# A minibinder against nitrate reductase

The target is nitrate reductase from Pseudomonadota, possibly a single domain of it.

Target sequence: MLKTTSRNAGKIEAVRQIKDWTRERFGLDDEVPVMVAEVACGLPGCPPIETIVTFWTAPETRHAFKAFKPATDVTVDDLPPSWMKNAIISDRDDLSCC

Starting binder sequence: NLEVRIKPGKDKDGNLALKFIIIDKKNGKKLLSIQINIRKLLSDGSYKSEGFPADKVEKKAEKLAEKIEKKGYISAKDFEKEMKKFVEEVKKLQ

This is the structural model for those sequences.
Amino acid sequence: MLKTTSRNAGKIEAVRQIKDWTRERFGLDDEVPVMVAEVACGLPGCPPIETIVTFWTAPETRHAFKAFKPATDVTVDDLPPSWMKNAIISDRDDLSCC
Amino acid sequence: NLEVRIKPGKDKDGNLALKFIIIDKKNGKKLLSIQINIRKLLSDGSYKSEGFPADKVEKKAEKLAEKIEKKGYISAKDFEKEMKKFVEEVKKLQ
């Protein structure tokens, strides 16, 4: 288990804020699932923590983007522009991080 | 202070997808990754799957990447402006 110096309250609030920013940016109502997760990465040349934002506008329509930083460091400028919502697709790289 | 890399790919239906990776040039660390489906980006019905000029579109995307790199910083608003210009160029290539 990779142990990092985490701020549980700060991380929970950051995740909530990123979800709020995502719903606001893309006009997502409360019934649209939005997931924000930190992913640990052990690959060389990659940051140890990445933040993935995923949301589903339909059961089989998944959108995702990735910020290569802890959730606490994510800002509104890390989010894609609103008009690109339908064009953003999930990434299916061979490796889950990076 | 930005480097922008573009990785071409395809969605499950064979449509061109472009993965944009934003890198902090000072330390070489990745900042953001987003993958864009070109068919869905041209949602106004202008997309023509037959004979789609993927190579030329990729070259235009590299020029877009160069513009982002030159700015050194890009807000969501500025990125939107450049992406809309890119969309118009793609329409002209068809």
């Amino acid at each position: 288990m990779l142990k990092t110096t985490s701020r549980n309250a700060g991380k929970i609030e950051a995740v909530r804020q990123i979800k709020d920013w995502t719903r606001e940016r893309f006009g997502l109502d409360d019934e649209v699932p939005v997931m924000v997760a930190e992913v640990a990465c052990g690959l060389p040349g990659c940051p140890p923590i990445e933040t993935i934002v995923t949301f589903w506008t339909a059961p089989e329509t998944r959108h995702a983007f990735k910020a290569f930083k802890p959730a606490t460091d994510v800002t509104v400028d890390d989010l894609p522009p609103s008009w690109m919502k339908n064009a953003i697709i999930s990434d299916r790289d061979d490796l889950s991080c990076c | 202070n930005l480097e922008v890399r573009i990785k071409p790919g395809k969605d499950k239906d064979g449509n061109l997808a472009l993965k944009f990776i934003i890198i902090d040039k000072k330390n070489g660390k990745k900042l953001l990754s987003i993958q864009i489906n070109i068919r869905k980006l041209l949602s106004d019905g202008s997309y023509k799957s037959e004979g789609f000029p993927a190579d030329k579109v990729e070259k235009k995307a590299e020029k877009l990447a160069e513009k982002i790199e030159k700015k050194g910083y890009i807000s969501a608003k500025d990125f939107e402006k450049e992406m809309k210009k890119f969309v118009e160029e793609v329409k002209k290539l068809q």

Every structure and binding outcome described here comes from computational prediction, and none has been measured.

## L32P

Against the target, the L32P variant is predicted to perform far worse than the starting design. L32, in the binder's third strand, rests against target A67, and with proline there the binder has no reliable placement. Proline lacks an amide hydrogen and restricts the backbone, so it probably distorts a strand that pairs with the target.

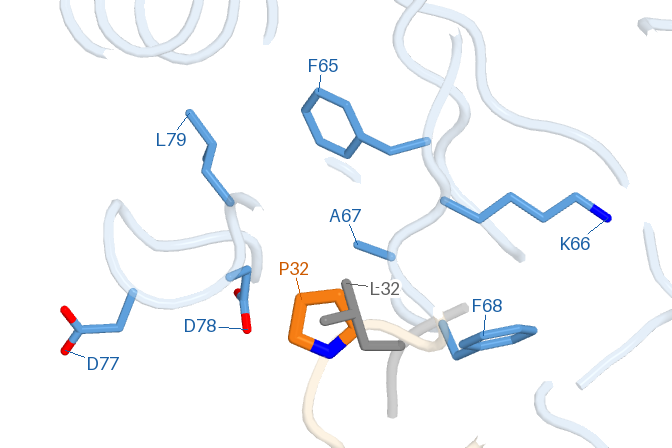
L32P near target K66, A67 and F68, with the old side chain in gray, the new one in orange and target residues in blue. Here and below, any dashes link polar atoms that lie close in one sampled model; a bond that most other predictions lack is treated as absent in the text.

## L31Y and I34M

Together, L31Y and I34M are expected to impair binding severely. Binder loop residue L31 pairs its backbone with target F68, while I34, in the third strand, sits against target F65, P80 and I88. The variant yields no trustworthy complex. Flexible methionine may fit that hydrophobic patch less well than isoleucine, but the tyrosine could equally be responsible.

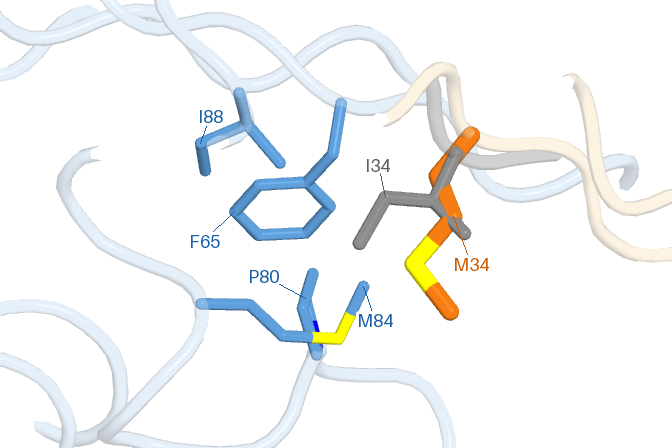
I34M among target F65, P80, M84 and I88.

## L31M and E80L

For L31M with E80L, the prediction is a regression from the starting design. Binder E80, in the second helix, touches target P81 and hydrogen-bonds to target W83. Leucine cannot make that side-chain bond, which may explain the loss, although the variant's placement is uncertain and the loop replacement may contribute.

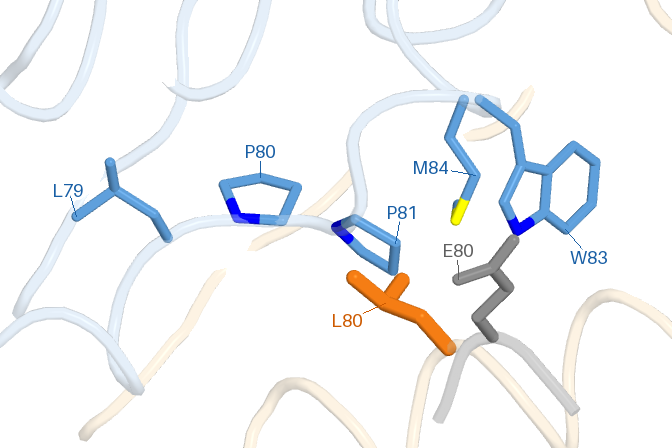
E80L near target P81 and W83, with the variant superimposed on the earlier design's pose.

## S33T

The S33T variant is expected to perform worse than the starting design. S33, in the binder's third strand, pairs backbone to backbone with target K66 and lies against target F68. Threonine adds only a methyl group and usually suits strands, yet no dependable binding mode emerges. Space beside F68 may be tight.

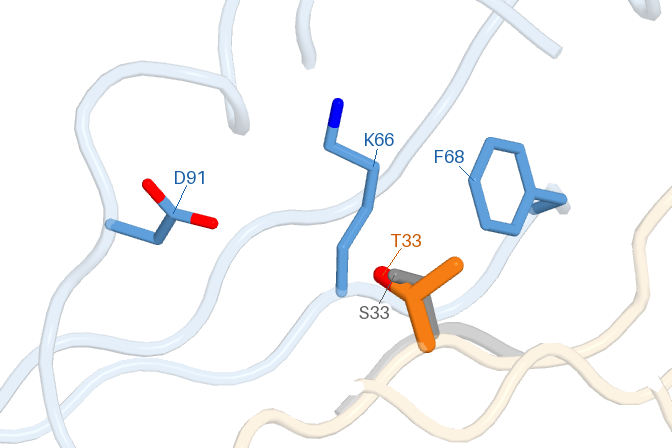
S33T with target K66, F68 and D91.

## N37Q and M83S

N37Q with M83S is predicted to weaken binding greatly. N37, in the binder's third strand, shares a backbone hydrogen bond with target A87 and touches target I89. M83, in its second helix, leans on target W83 and M84. The new contacts cannot be read with confidence. Serine plausibly gives up that hydrophobic packing, though its effect cannot be separated from the glutamine's.

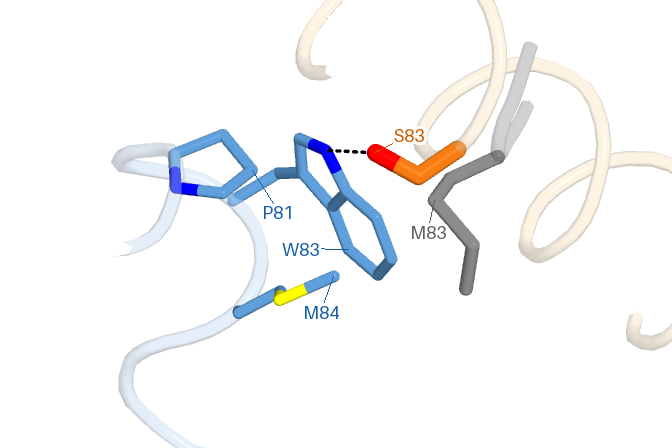
Binder replacement M83S beside target P81, W83 and M84.

## K19R and N37I

The computed result for K19R with N37I is a large step back from the starting design. K19, in the binder's second strand, forms a salt bridge with target D91. Arginine keeps the charge, and isoleucine could in principle keep the backbone bond to target A87. With no credible complex to inspect, the contacts leave this loss unexplained.

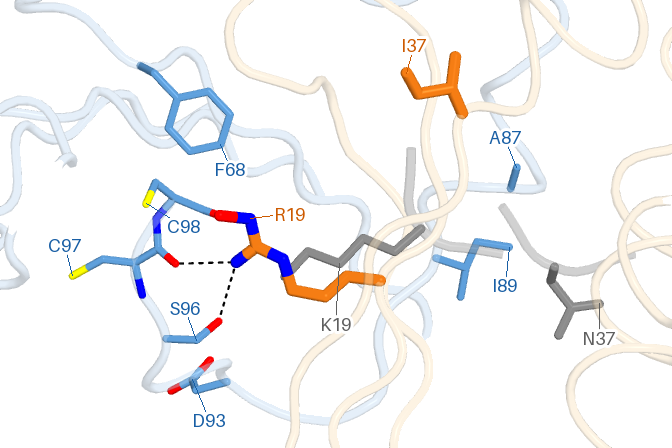
K19R and N37I with target residues including A87, I89 and D93.

## K19D and V87K

The variant carrying K19D and V87K is predicted to fare far worse than the starting design. Aspartate puts a negative charge where lysine pairs with target D91, and the new lysine replaces a second-helix valine that touches target W83. The binder finds no convincing position. Charge repulsion and lost hydrophobic contact are both reasonable suspects.

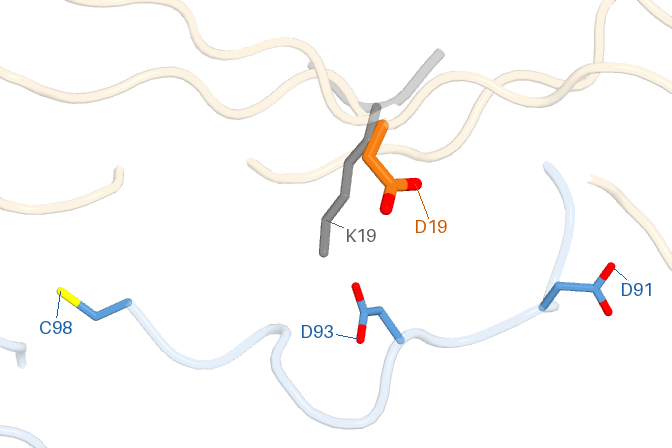
K19D near target D91, D93 and C98.

## K19I and Q35E

K19I with Q35E is computed to damage binding badly. Binder Q35, in the third strand, lies against target I89 and pairs with its backbone. The modelled complex is unreliable, but removing the lysine's salt bridge while adding a carboxylate near target D91 would be expected to suit this acidic loop poorly.

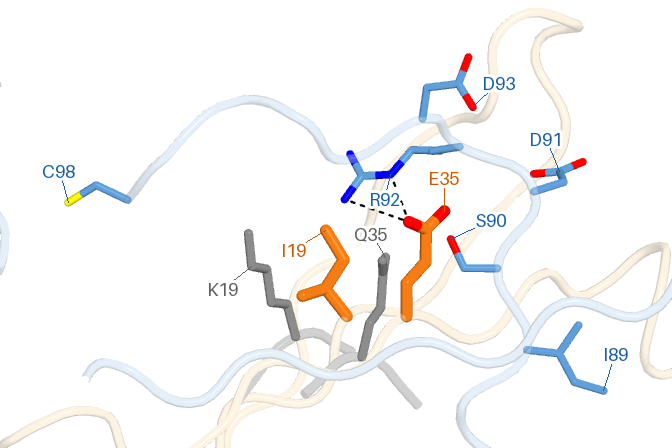
Q35E and K19I alongside target I89, D91 and D93.

## L31W and I34K

For L31W with I34K, the prediction is a steep regression from the starting design. Tryptophan adds bulk to the binder loop beside target F68, while lysine brings a charge to the hydrophobic patch of target F65, P80 and I88. Burying that charge could be costly, but the variant has no well-defined placement and neither replacement is tested alone.

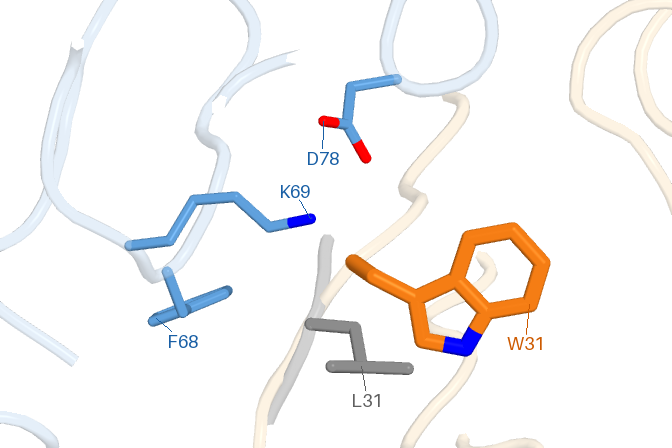
L31W near target F68, K69 and D78, with the variant overlaid on the earlier design's pose.

## I34Y and N37Y

The I34Y and N37Y variant is modelled as performing much worse than the starting design, which remains the best design so far. Both replacements put large rings on the binder's third strand, by target F65 and P80 and by target A87 and I89 respectively. No reliable arrangement results, perhaps because the extra bulk holds the backbones apart.

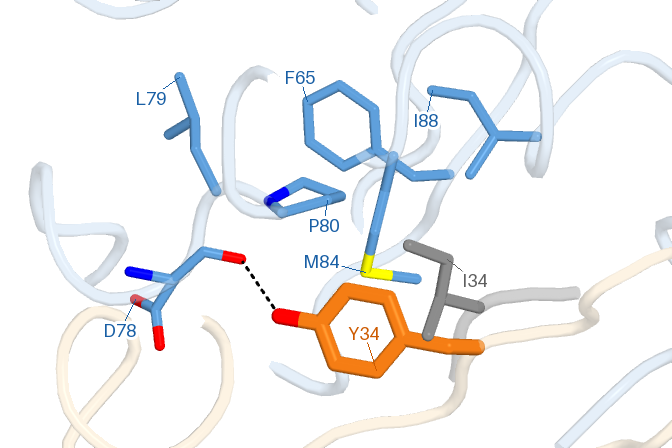
I34Y with target residues including F65, P80, M84 and I88.

## G9R and E80D

G9R with E80D is predicted to improve binding. G9, in the binder's first strand, has no consistent target contact, whereas arginine reaches target D93 to form a salt bridge. Binder D80 keeps the contact with target P81 and the hydrogen bond to target W83, though the shorter side chain no longer packs against that ring. Binder I36 also gains contact with target A87.

The added charge pair is an appealing explanation, but either replacement could contribute. Both are carried forward in the best design so far.

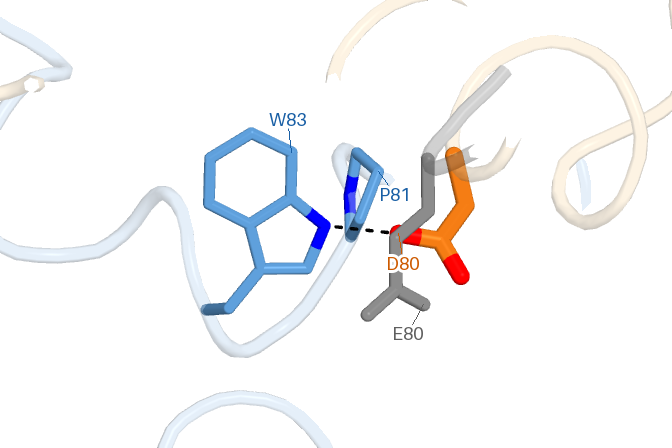
E80D beside target P81 and W83.

## Q35R and D80E

Q35R with D80E registers as a large predicted regression from the best design so far. Arginine replaces the binder glutamine lying on target I89, and position 80, beside target P81 and W83, reverts to glutamate. The complex becomes too uncertain to interpret. Since the starting design accommodates glutamate, suspicion falls on arginine, although the reversal may also cost something.

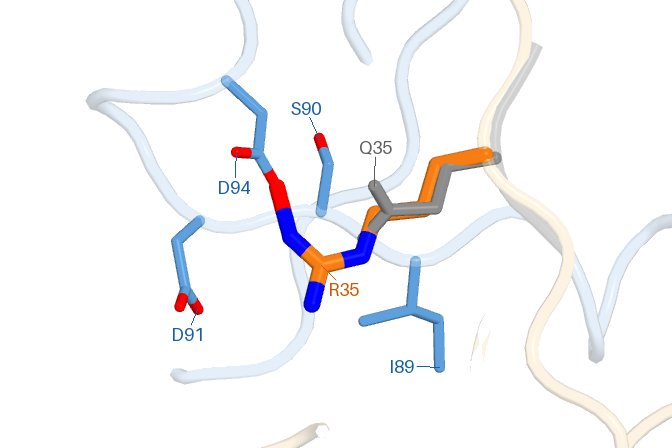
Q35R near target I89, S90, D91 and D94.

## K30P and Q35R

Against the target, the K30P and Q35R variant is predicted to perform worse than the best design so far. Binder loop residue K30 touches target F68 and C98 and hydrogen-bonds to the C98 backbone. Proline keeps F68 but exchanges C98 for target P47.

Binder R35 gains a salt bridge to target D91 while losing the packing and backbone bond with target I89. Binder R9 also loses target D93, and binder I36 loses target A87 and I88. The new salt bridge apparently cannot offset all this, whichever replacement causes it.

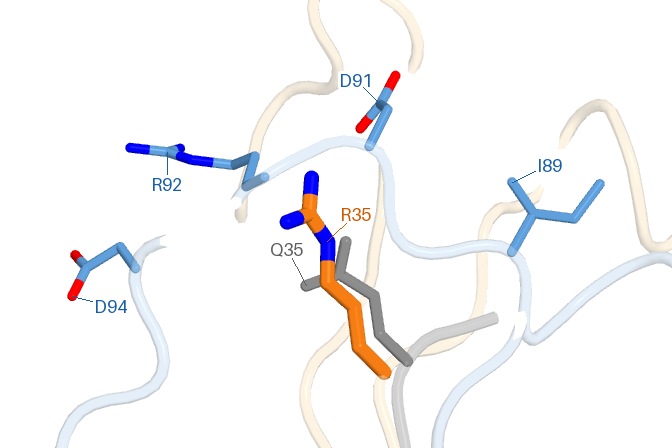
Q35R with target I89, D91, R92 and D94.

## P8E

P8E is expected to impair binding relative to the best design so far. Neither proline nor glutamate at this position in the binder's first strand makes a lasting target contact, so the interface offers no direct explanation. An effect on the binder's own fold is possible.

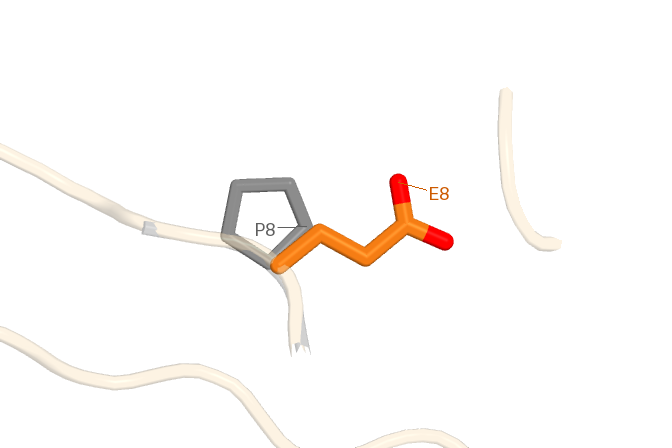
P8E, with no target residue near enough to be drawn.

## S33P

For S33P, the computed outcome is a sharp decline from the best design so far. Binder S33 pairs with the backbone of target K66 and touches target F68, and the proline variant cannot be placed with any assurance. Losing the amide hydrogen probably disrupts strand pairing. Taken with S33T, this suggests a position sensitive to both backbone geometry and side-chain shape.

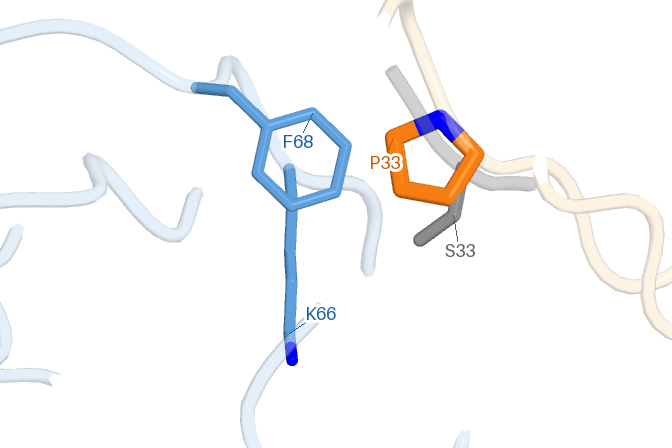
S33P beside target K66 and F68.

## K19H

The K19H variant is expected to perform worse than the best design so far. In that design, binder K19 forms its salt bridge with target D94, which histidine only grazes. Being shorter and mostly uncharged at neutral pH, histidine is presumably a poorer partner for the acidic loop.

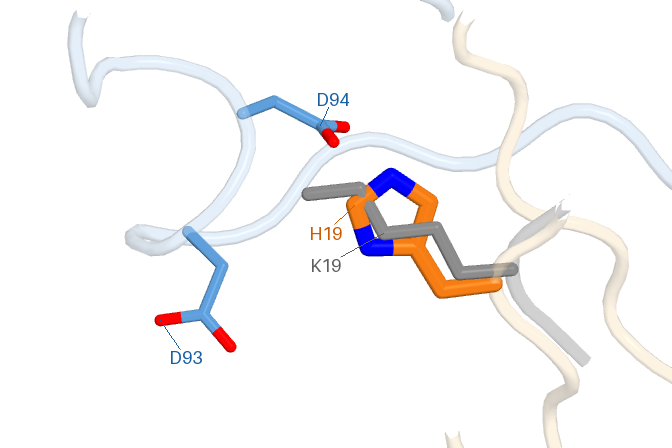
K19H near target D93 and D94.

## L31T

L31T is predicted to improve binding greatly over the best design so far, and it is kept. In the binder loop, leucine contributes only backbone pairing with target F68. Threonine also hydrogen-bonds to the F68 backbone, while nestling against target F68 and K69 and bonding through its own backbone to target D78.

Nearby, binder I21 and I23 gain contact with target F68, and the backbone of binder G28 bonds to target K69, although binder K30 lets go of target F68 and C98. A small polar side chain seems to let the loop settle closer. Tyrosine, methionine and tryptophan are all bulkier, but each is tried here only alongside another replacement.

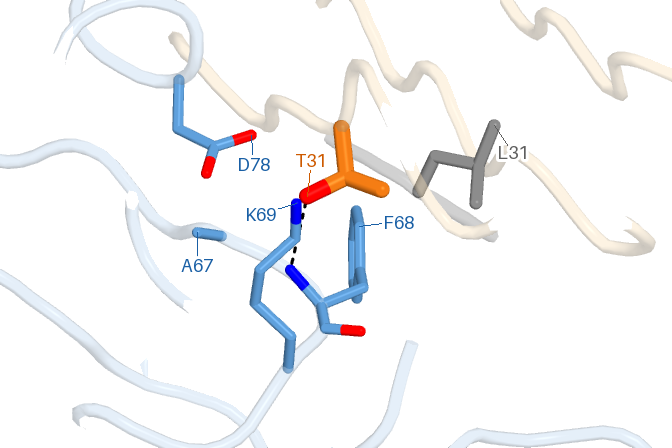
L31T with target A67, F68, K69 and D78.

## G9R, L31T and E80D together

The best design overall carries G9R, L31T and E80D. It is predicted to perform far better than the starting design, and its interface is modelled with confidence.

Final binder sequence: NLEVRIKPRKDKDGNLALKFIIIDKKNGKKTLSIQINIRKLLSDGSYKSEGFPADKVEKKAEKLAEKIEKKGYISAKDFDKEMKKFVEEVKKLQ

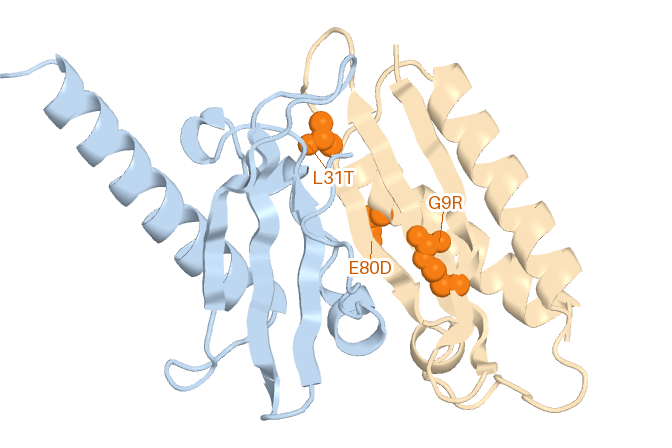
The whole final complex, with the target pale blue, the binder pale orange and the side chains from G9R, L31T and E80D as orange spheres.

## What this target wants from a binder

The predictions favor an undisturbed third strand, with binder S33, Q35 and N37 pairing with the backbone of target K66, I89 and A87. Alternating with them, hydrophobic binder residues L32, I34 and I36 cover target F65, P80, M84 and I88. Every variant that alters this strand is predicted to fare worse, though only L32P, S33T and S33P isolate a position. In the preceding loop, small, polar threonine is favored at binder position 31, with binder I21 and I23 against target F68.

Around target P81, W83 and M84, the models favor hydrophobic side chains at binder positions 41, 79, 83 and 87, plus a hydrogen-bond acceptor such as aspartate at 80. Facing the target's acidic D91 to D94 stretch, they favor long, positive side chains at binder positions 9 and 19.

The predictions argue against proline in the third strand, even modest branching at binder position 33, histidine at 19 and glutamate at 8. Less certainly, because the replacements come in pairs, they also disfavor bulk or charge at 34, either charge at 35, larger residues at 37, and polar residues at 83 and 87.